# Editing a Two-Helix Minibinder Against a Fungal Thioesterase Domain

The binder covered a surface made largely of loops, several of them rich in proline, with short pieces of strand and helix between them. That surface belongs to a thioesterase domain-containing protein from Leotiomycetes, and the binder was a 66-residue minibinder with two helices. All structures and binding effects described here came from computation, not from experiment.

Target sequence: MPASQPPDDLVHFRAIPWCAELLSSPEYVLTSTFSRHPKPRNEDSLFAHTLNSAHTIPHIQSLYRRPTPPETFVSELLTLVTLSTGLNGGPDALHGGIIATLMDDVKGLLLTVNTTDAGEPLSASAVTARMEVRFERRVPTPGTYVVGARCTRREGRKIWLEGWIMDGEGRRCASSESLWVFVKARL

Starting binder sequence: KMSEEELIIEISIIQRQFNLISKIMIEQIKEGKGTGKAKKYIEMLISEIEMYLSNMKEALRRYLAK

Co-folded model of the target and the binder:
Amino acid sequence: MPASQPPDDLVHFRAIPWCAELLSSPEYVLTSTFSRHPKPRNEDSLFAHTLNSAHTIPHIQSLYRRPTPPETFVSELLTLVTLSTGLNGGPDALHGGIIATLMDDVKGLLLTVNTTDAGEPLSASAVTARMEVRFERRVPTPGTYVVGARCTRREGRKIWLEGWIMDGEGRRCASSESLWVFVKARL
Amino acid sequence: KMSEEELIIEISIIQRQFNLISKIMIEQIKEGKGTGKAKKYIEMLISEIEMYLSNMKEALRRYLAK
């Protein structure tokens, strides 16, 4: 038998029936999980390093909803995650802070896949001004979930984003609403 | 059926994402951080390049479909 290799993220999720169904949907396009990429000045070190292990988040895959012309803005992004017990708060359950962190990350990714006229990701010039999180169902670990973000309103320098975590049976485990505000880049 | 406008939008989105990954790689190389020899990270980059190519091909196939 050939030497075993750990499955890559797509192989992993395609072996899970509800994930495979989502990944095959014509509404969505696979994309990079940009927070998994190491960057200068330790940008994204939380997801690229700290939460990137067998004991934390061993598998992650992002996809965005195709915009409907004439719209060019990508208004929804989903991230599939497999979550391990190193992320526990209480027994066998995902830490509430990690629930908030996952939804904040996916909102940032949604802004990252959209660019300014100069070609810069929107996430580079926007910061979270407010974030509200509702903890609606326990998130057992280990487990596989989808974390989503959707832009609901854009007005001037403000972007309203909602987020959610759903399980494989379509049940919502958490929800979030955020206001992000564009600022000038610093330094 | 996909219109020319839809195809242009889809290709433009894929191009911007690929350009962002490329920019990230270049910045990492210029800073001398230790990502250049990490097998796991290089395998991820190769997989994502293949993904972006596949996305481009799928967009073109959808444009040609009747």

Helix 1 of the binder ran from the target's R66–T72 loop, past F34, to its H37–P40 loop. Helix 2 lay along target residues V29–S32 and also reached H37 and P38. Each candidate was made from the best design so far, called the reference, and compared with it. Edits always refer to the binder, and the first reference was the starting design.

## 1. Candidate I13L/L20Y/I21Y/Q28Y

With I13L/L20Y/I21Y/Q28Y, the modelled interaction became much weaker. All four positions lay on helix 1. L13 added target V74 to its neighbors, Y20 added T112, and Y21 formed a hydrogen bond to S32, while Y28 left target P38 and K39 for P40. These mostly richer contacts did not explain the decline. Three new aromatic rings may have been hard to accommodate, but no edit was tested alone.

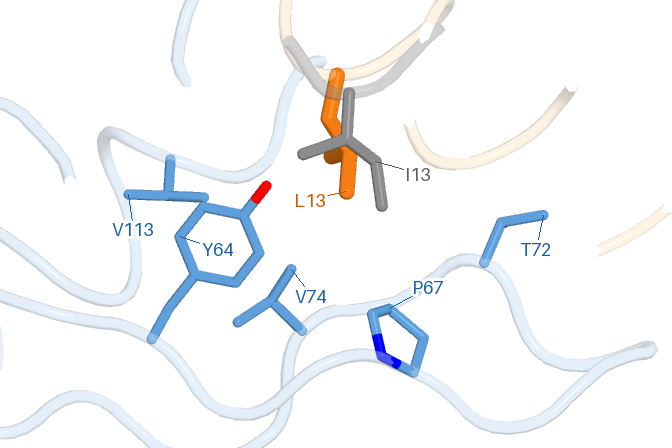
I13L beside target Y64, P67, T72, V74 and V113, with the old side chain in gray, the new one in orange and target residues in blue. Here and below, any dashes link polar atoms that lie close in one sampled model; only those that persist from model to model count as bonds in the text.

## 2. Candidate E6A/E10D/Q28M/T35S

E6A/E10D/Q28M/T35S left the modelled interaction about the same. On helix 1, A6 still rested against target P69, and the shorter D10 preserved the salt bridge to target R66. M28 extended its reach from target P38 and K39 to P40, whereas S35, in the binder's loop, lost touch with P38. The main contacts survived these edits, and the reference was unchanged.

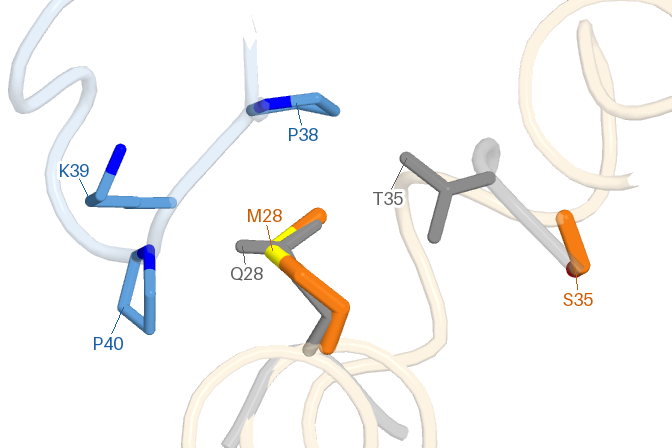
Q28M and T35S, shown with target P38, K39 and P40.

## 3. Candidate E10Y

The single edit E10Y made the modelled interaction far weaker, and the binder could no longer be placed reliably. In the reference, E10 on helix 1 lay against target R66 and formed a salt bridge with it. Tyrosine removes the negative charge and adds a bulky ring, and either change could have disrupted that pairing.

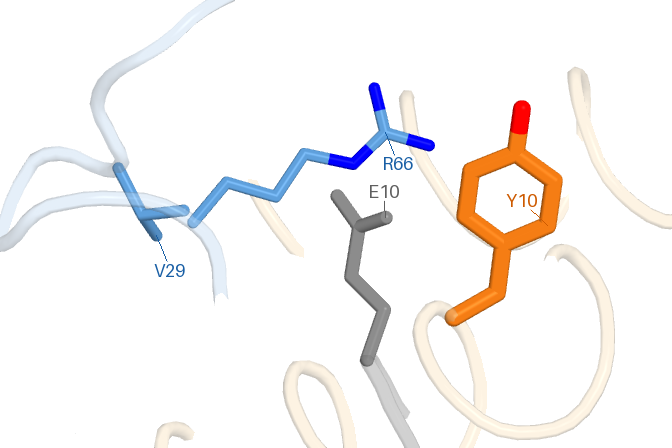
E10Y with target V29 and R66.

## 4. Candidate I13W/R16N/I21F/E48Q

The modelled interaction weakened sharply with I13W/R16N/I21F/E48Q. On helix 1, W13 gave up target Y64 and hydrogen-bonded to the backbone of T72. The short N16 lost arginine's hydrogen bond to target T115, and F21 kept H37 but lost S32 and F34. On helix 2, Q48 preserved the hydrogen bonds to target S32 and H37. The damage therefore seemed to lie along helix 1, though it could not be assigned to one edit.

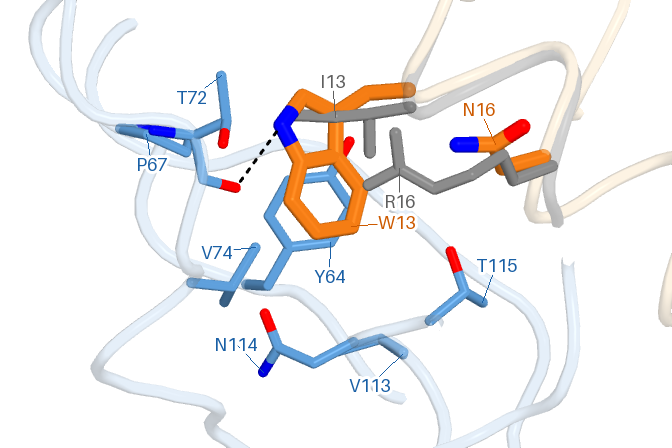
I13W and R16N among target Y64, P67, T72, V74 and V113–T115.

## 5. Candidate T35S

On its own, T35S made no appreciable difference to the modelled interaction. Serine lacks threonine's methyl group, and this loop position again lost its contact with target P38. That contact appeared to be dispensable, and the reference kept T35.

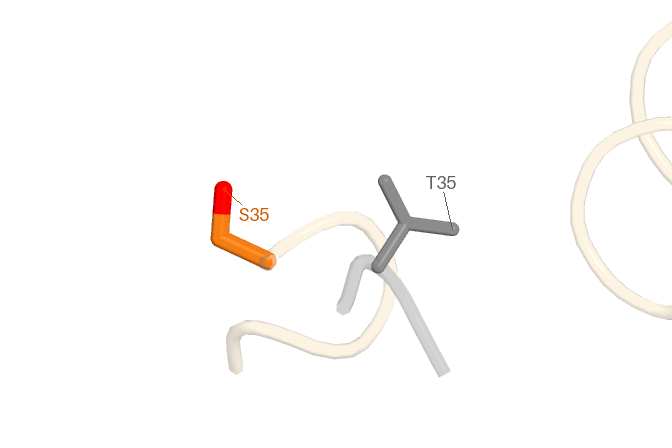
T35S, with the old binder laid onto the new pose and no target residue near enough to draw.

## 6. Candidate R16E/E27K/Y41Q/Y52L

R16E/E27K/Y41Q/Y52L gave a much weaker modelled interaction, with no dependable placement of the binder. The helix 1 edits reversed the charges of R16, which had hydrogen-bonded to target T115, and E27, which had touched P40. On helix 2, Y41 had hydrogen-bonded to target H37 and Y52 to S32. Leucine cannot replace a tyrosine hydroxyl, but with so many partnerships disturbed, the cause remained open.

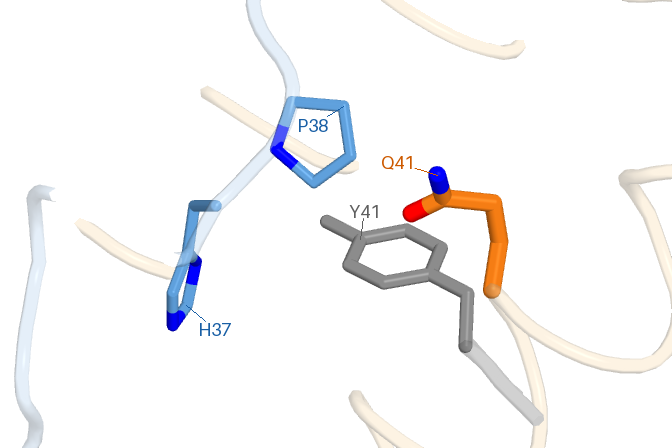
Y41Q next to target H37 and P38.

## 7. Candidate E6F/R16E/E58L/R62E

E6F/R16E/E58L/R62E also weakened the modelled interaction greatly, leaving the binder's position uncertain. In the reference, E6 met target P69, while E58 and R62 on helix 2 sat near target R66. R62E removed a pairing of like charges, which should help in principle, but any benefit was hidden. R16E was shared with candidate 6, making it a suspect without isolating it.

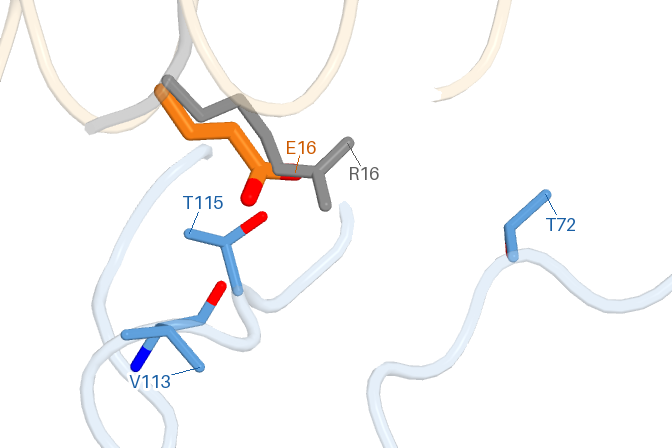
R16E with target T72, V113 and T115, the variant laid onto the earlier design's pose.

## 8. Candidate Q17N/F18A/E31A/M44Q

Under Q17N/F18A/E31A/M44Q, the modelled interaction got weaker. Q17, midway along helix 1, had hydrogen-bonded to target T31 and touched F34; asparagine, one carbon shorter, only grazed T31. A31 lost target P40, and Q44 on helix 2 lost H37, while position 18 had no lasting target contact in either form. Binder K23 also lost its salt bridge to target E120. Shorter or more polar side chains had apparently thinned the interface in several places.

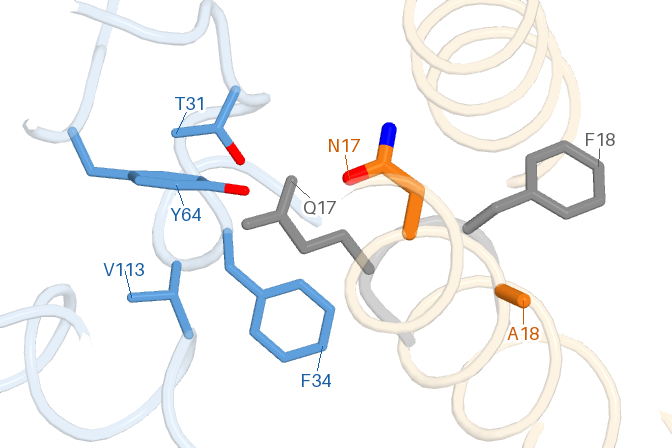
Q17N and F18A, with target T31, F34, Y64 and V113.

## 9. Candidate E6R/K23W/I24M/L45S

A large weakening of the modelled interaction followed E6R/K23W/I24M/L45S. On helix 1, R6 still touched target P69, but W23 gave up the salt bridge to E120 and found no replacement. M24 gained target F34 as binder Q17 and I21 lost it, and S45 on helix 2 lost a marginal contact with H37. Rearranged packing around F34 may have contributed, as may the positive charge placed near target R66.

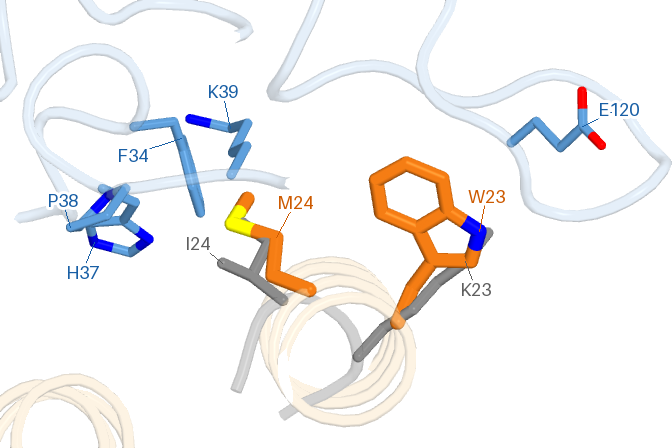
I24M and K23W near target F34, H37, P38, K39 and E120.

## 10. Candidate E6Q/E10D/Q17H/Q28M

With E6Q/E10D/Q17H/Q28M, all on helix 1, the modelled interaction got stronger, and this candidate became the reference. Q6 added contact with target R66 and a hydrogen bond to the backbone of P67. H17 kept the hydrogen bond to target T31, added one to the V113 backbone, and nestled among T31, F34, Y64 and V113. Histidine plausibly suited this site because its ring can both pack and hydrogen-bond.

D10 held the salt bridge to target R66, and M28 covered P38–P40. Elsewhere, binder Y52 gained a hydrogen bond to target T31 and R16 lost its bond to T115. E10D and Q28M had appeared in candidate 2 without benefit, which pointed toward E6Q, Q17H or the combination.

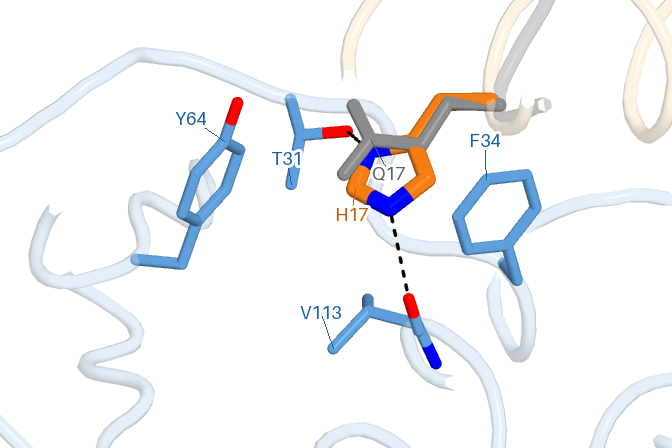
Q17H surrounded by target T31, F34, Y64 and V113.

## 11. Candidate N55Y

N55Y weakened the modelled interaction. On helix 2, N55 had hydrogen-bonded to the backbone of target L30, whereas tyrosine only lay against V29 and L30. Binder H17 also lost its packing with target T31, and S47 its hydrogen bond to target D8. A small amide seemed to suit this strand's exposed backbone better than a large ring did.

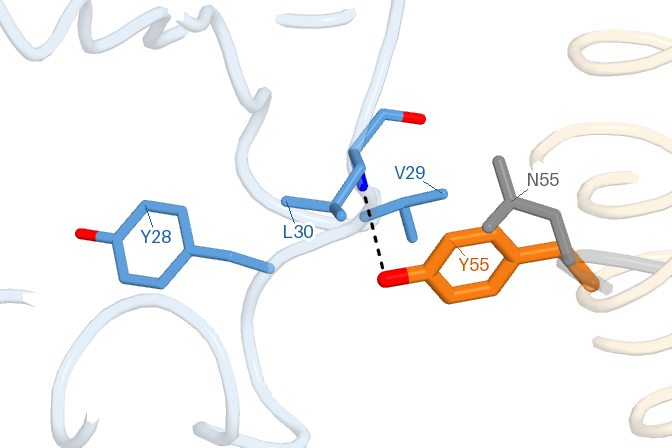
N55Y alongside target Y28, V29 and L30.

## 12. Candidate S3V/D10W/S47K/Y52Q

The modelled interaction was far weaker with S3V/D10W/S47K/Y52Q, and no trustworthy binding arrangement emerged. D10W removed the acid facing target R66. On helix 2, Y52Q replaced the tyrosine that hydrogen-bonded to target T31 and S32, and S47K replaced the partner of D8. S3 had merely brushed target P69. Given candidate 3, the aromatic ring at position 10 might have been enough to cause the loss.

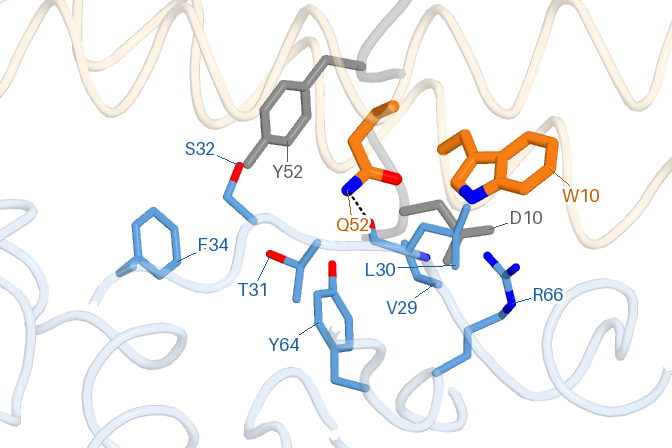
Y52Q and D10W, with target V29–S32, F34, Y64 and R66.

## 13. Candidate E5R/K23E/E31L/Y41V

E5R/K23E/E31L/Y41V made the modelled interaction much weaker, again without a reliable placement. On helix 1, E5 had rested on target P69 and P70, E31 had touched P40, and K23 no longer had a stable partner. On helix 2, Y41 had covered target H37 and P38 and hydrogen-bonded to H37, a role valine is poorly shaped to fill. That loss and the two charge reversals could not be separated.

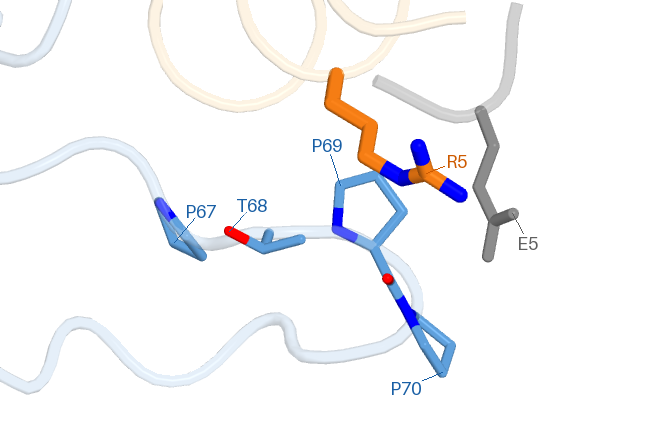
E5R beside target P67–P70, the variant laid onto the earlier design's pose.

## 14. Candidate Q6E/H17Q/M28Q/E48H

Q6E/H17Q/M28Q/E48H, which restored three starting residues and altered one on helix 2, gave a weaker modelled interaction. E6 lost target R66 and the hydrogen bond to the P67 backbone. Q17 kept its bond to target T31 but lost F34 and the bond to the V113 backbone, and Q28 lost P40. This agreed with the reading of candidate 10, although H48 also gave up a hydrogen bond to target H37 and may have shared the cost.

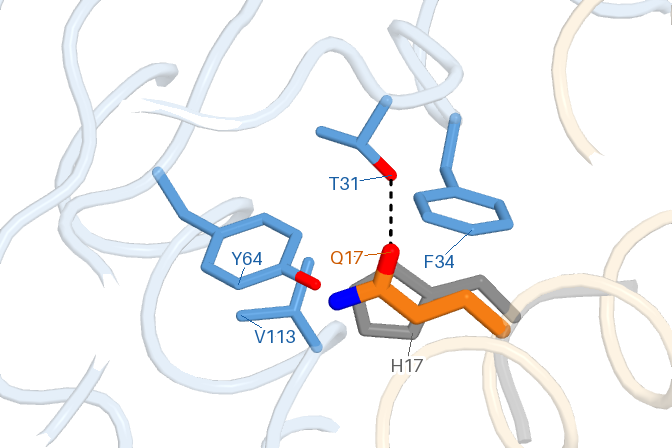
H17Q with target T31, F34, Y64 and V113.

## 15. Candidate D10Y

D10Y alone left the modelled interaction far weaker and the binder without a credible position. As in candidate 3, tyrosine replaced the acid that formed a salt bridge with target R66. The same result in two backgrounds suggested that this site needed the negative charge, could not fit the ring, or both.

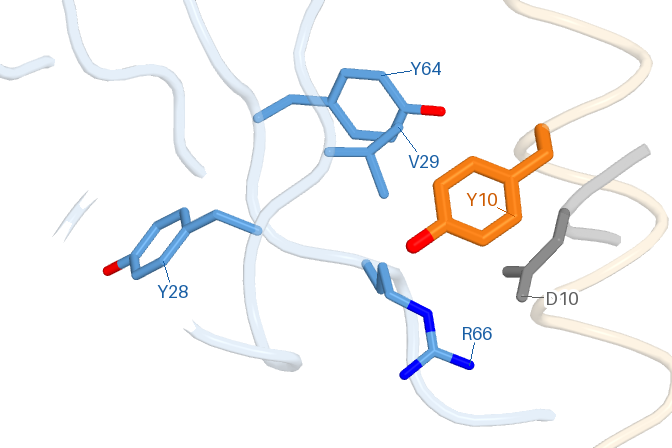
D10Y near target Y28, V29, Y64 and R66, the variant laid onto the earlier design's pose.

## 16. Candidate Q15T

Q15T strengthened the modelled interaction and was carried forward into the reference. Neither glutamine nor threonine at this helix 1 position made lasting contact with the target. Elsewhere, binder M44 gained contact with target P38 and E48 with H37, while Y41 let go of H37 and H17 lost its packing with T31. The effect was presumably indirect, and these shifts did not clearly explain it.

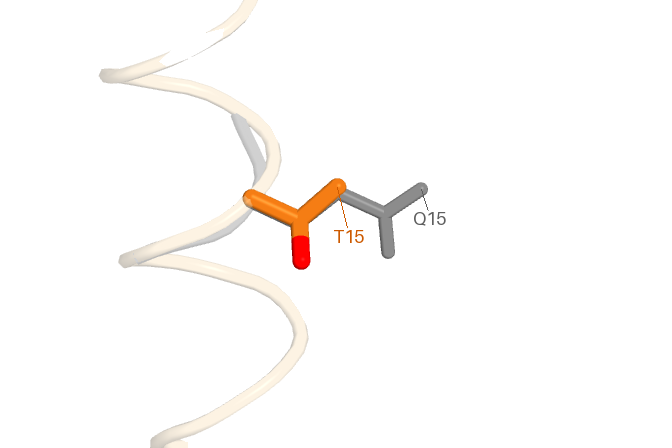
Q15T, with no target residue close enough to be drawn.

## 17. Candidate D10L/R16S/M28A/E48F

With D10L/R16S/M28A/E48F, the modelled interaction became much weaker. L10 still touched target R66 but could form no salt bridge. S16 lost arginine's hydrogen bond to the target's V113 backbone and scarcely reached T115, while A28 kept only P38. On helix 2, F48 lay against target S32 without the former hydrogen bonds to S32 and H37. Binder Q6 also lost its bond to the P67 backbone. Polar contacts lost across the interface probably added up.

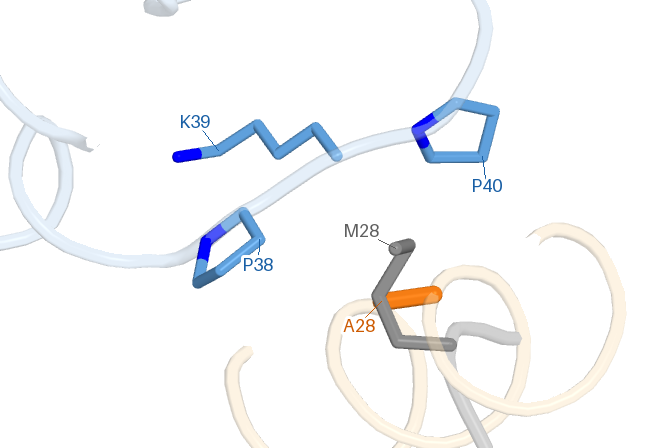
M28A facing target P38, K39 and P40.

## What this target wants from a binder

The best design was candidate 16, which carried E6Q/E10D/Q15T/Q17H/Q28M. Its modelled interaction was stronger than that of the starting design, and its interface was predicted with confidence.

Final binder sequence: KMSEEQLIIDISIITRHFNLISKIMIEMIKEGKGTGKAKKYIEMLISEIEMYLSNMKEALRRYLAK

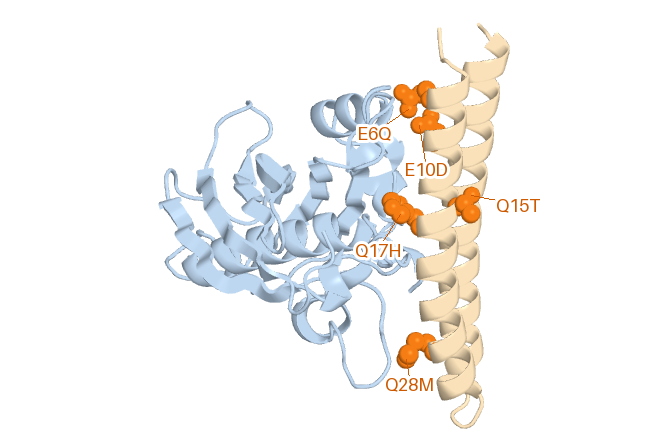
The final complex, with the target in pale blue, the binder in pale orange and side chains that differ from the start as orange spheres.

On helix 1, the predictions most clearly favored an acid at binder position 10, aspartate or glutamate, paired with target R66. They also favored a set comprising Q6 against the target's P67 backbone, H17 among T31, F34, Y64 and V113, and M28 along P38–P40, though none was tested alone. T15 helped from outside the interface. The best design kept aliphatic I9, I13, L20 and I21 against the target's prolines and aromatic rings, with the long R16 reaching V113 and T115.

On helix 2, the predictions favored hydrogen-bonding side chains: N55 for the target's L30 backbone and, on less direct evidence, Y52 for T31 and S32, and E48 for S32 and H37.

The predictions argued against tyrosine at binder position 10 or 55. On the evidence of combined edits only, they also discouraged aromatic rings at 13, 20 and 21, and replacing R16 or Y41. Additional contacts did not by themselves make a stronger modelled interaction; the favored designs kept the salt bridge to target R66 and hydrogen bonds to the target's exposed backbone.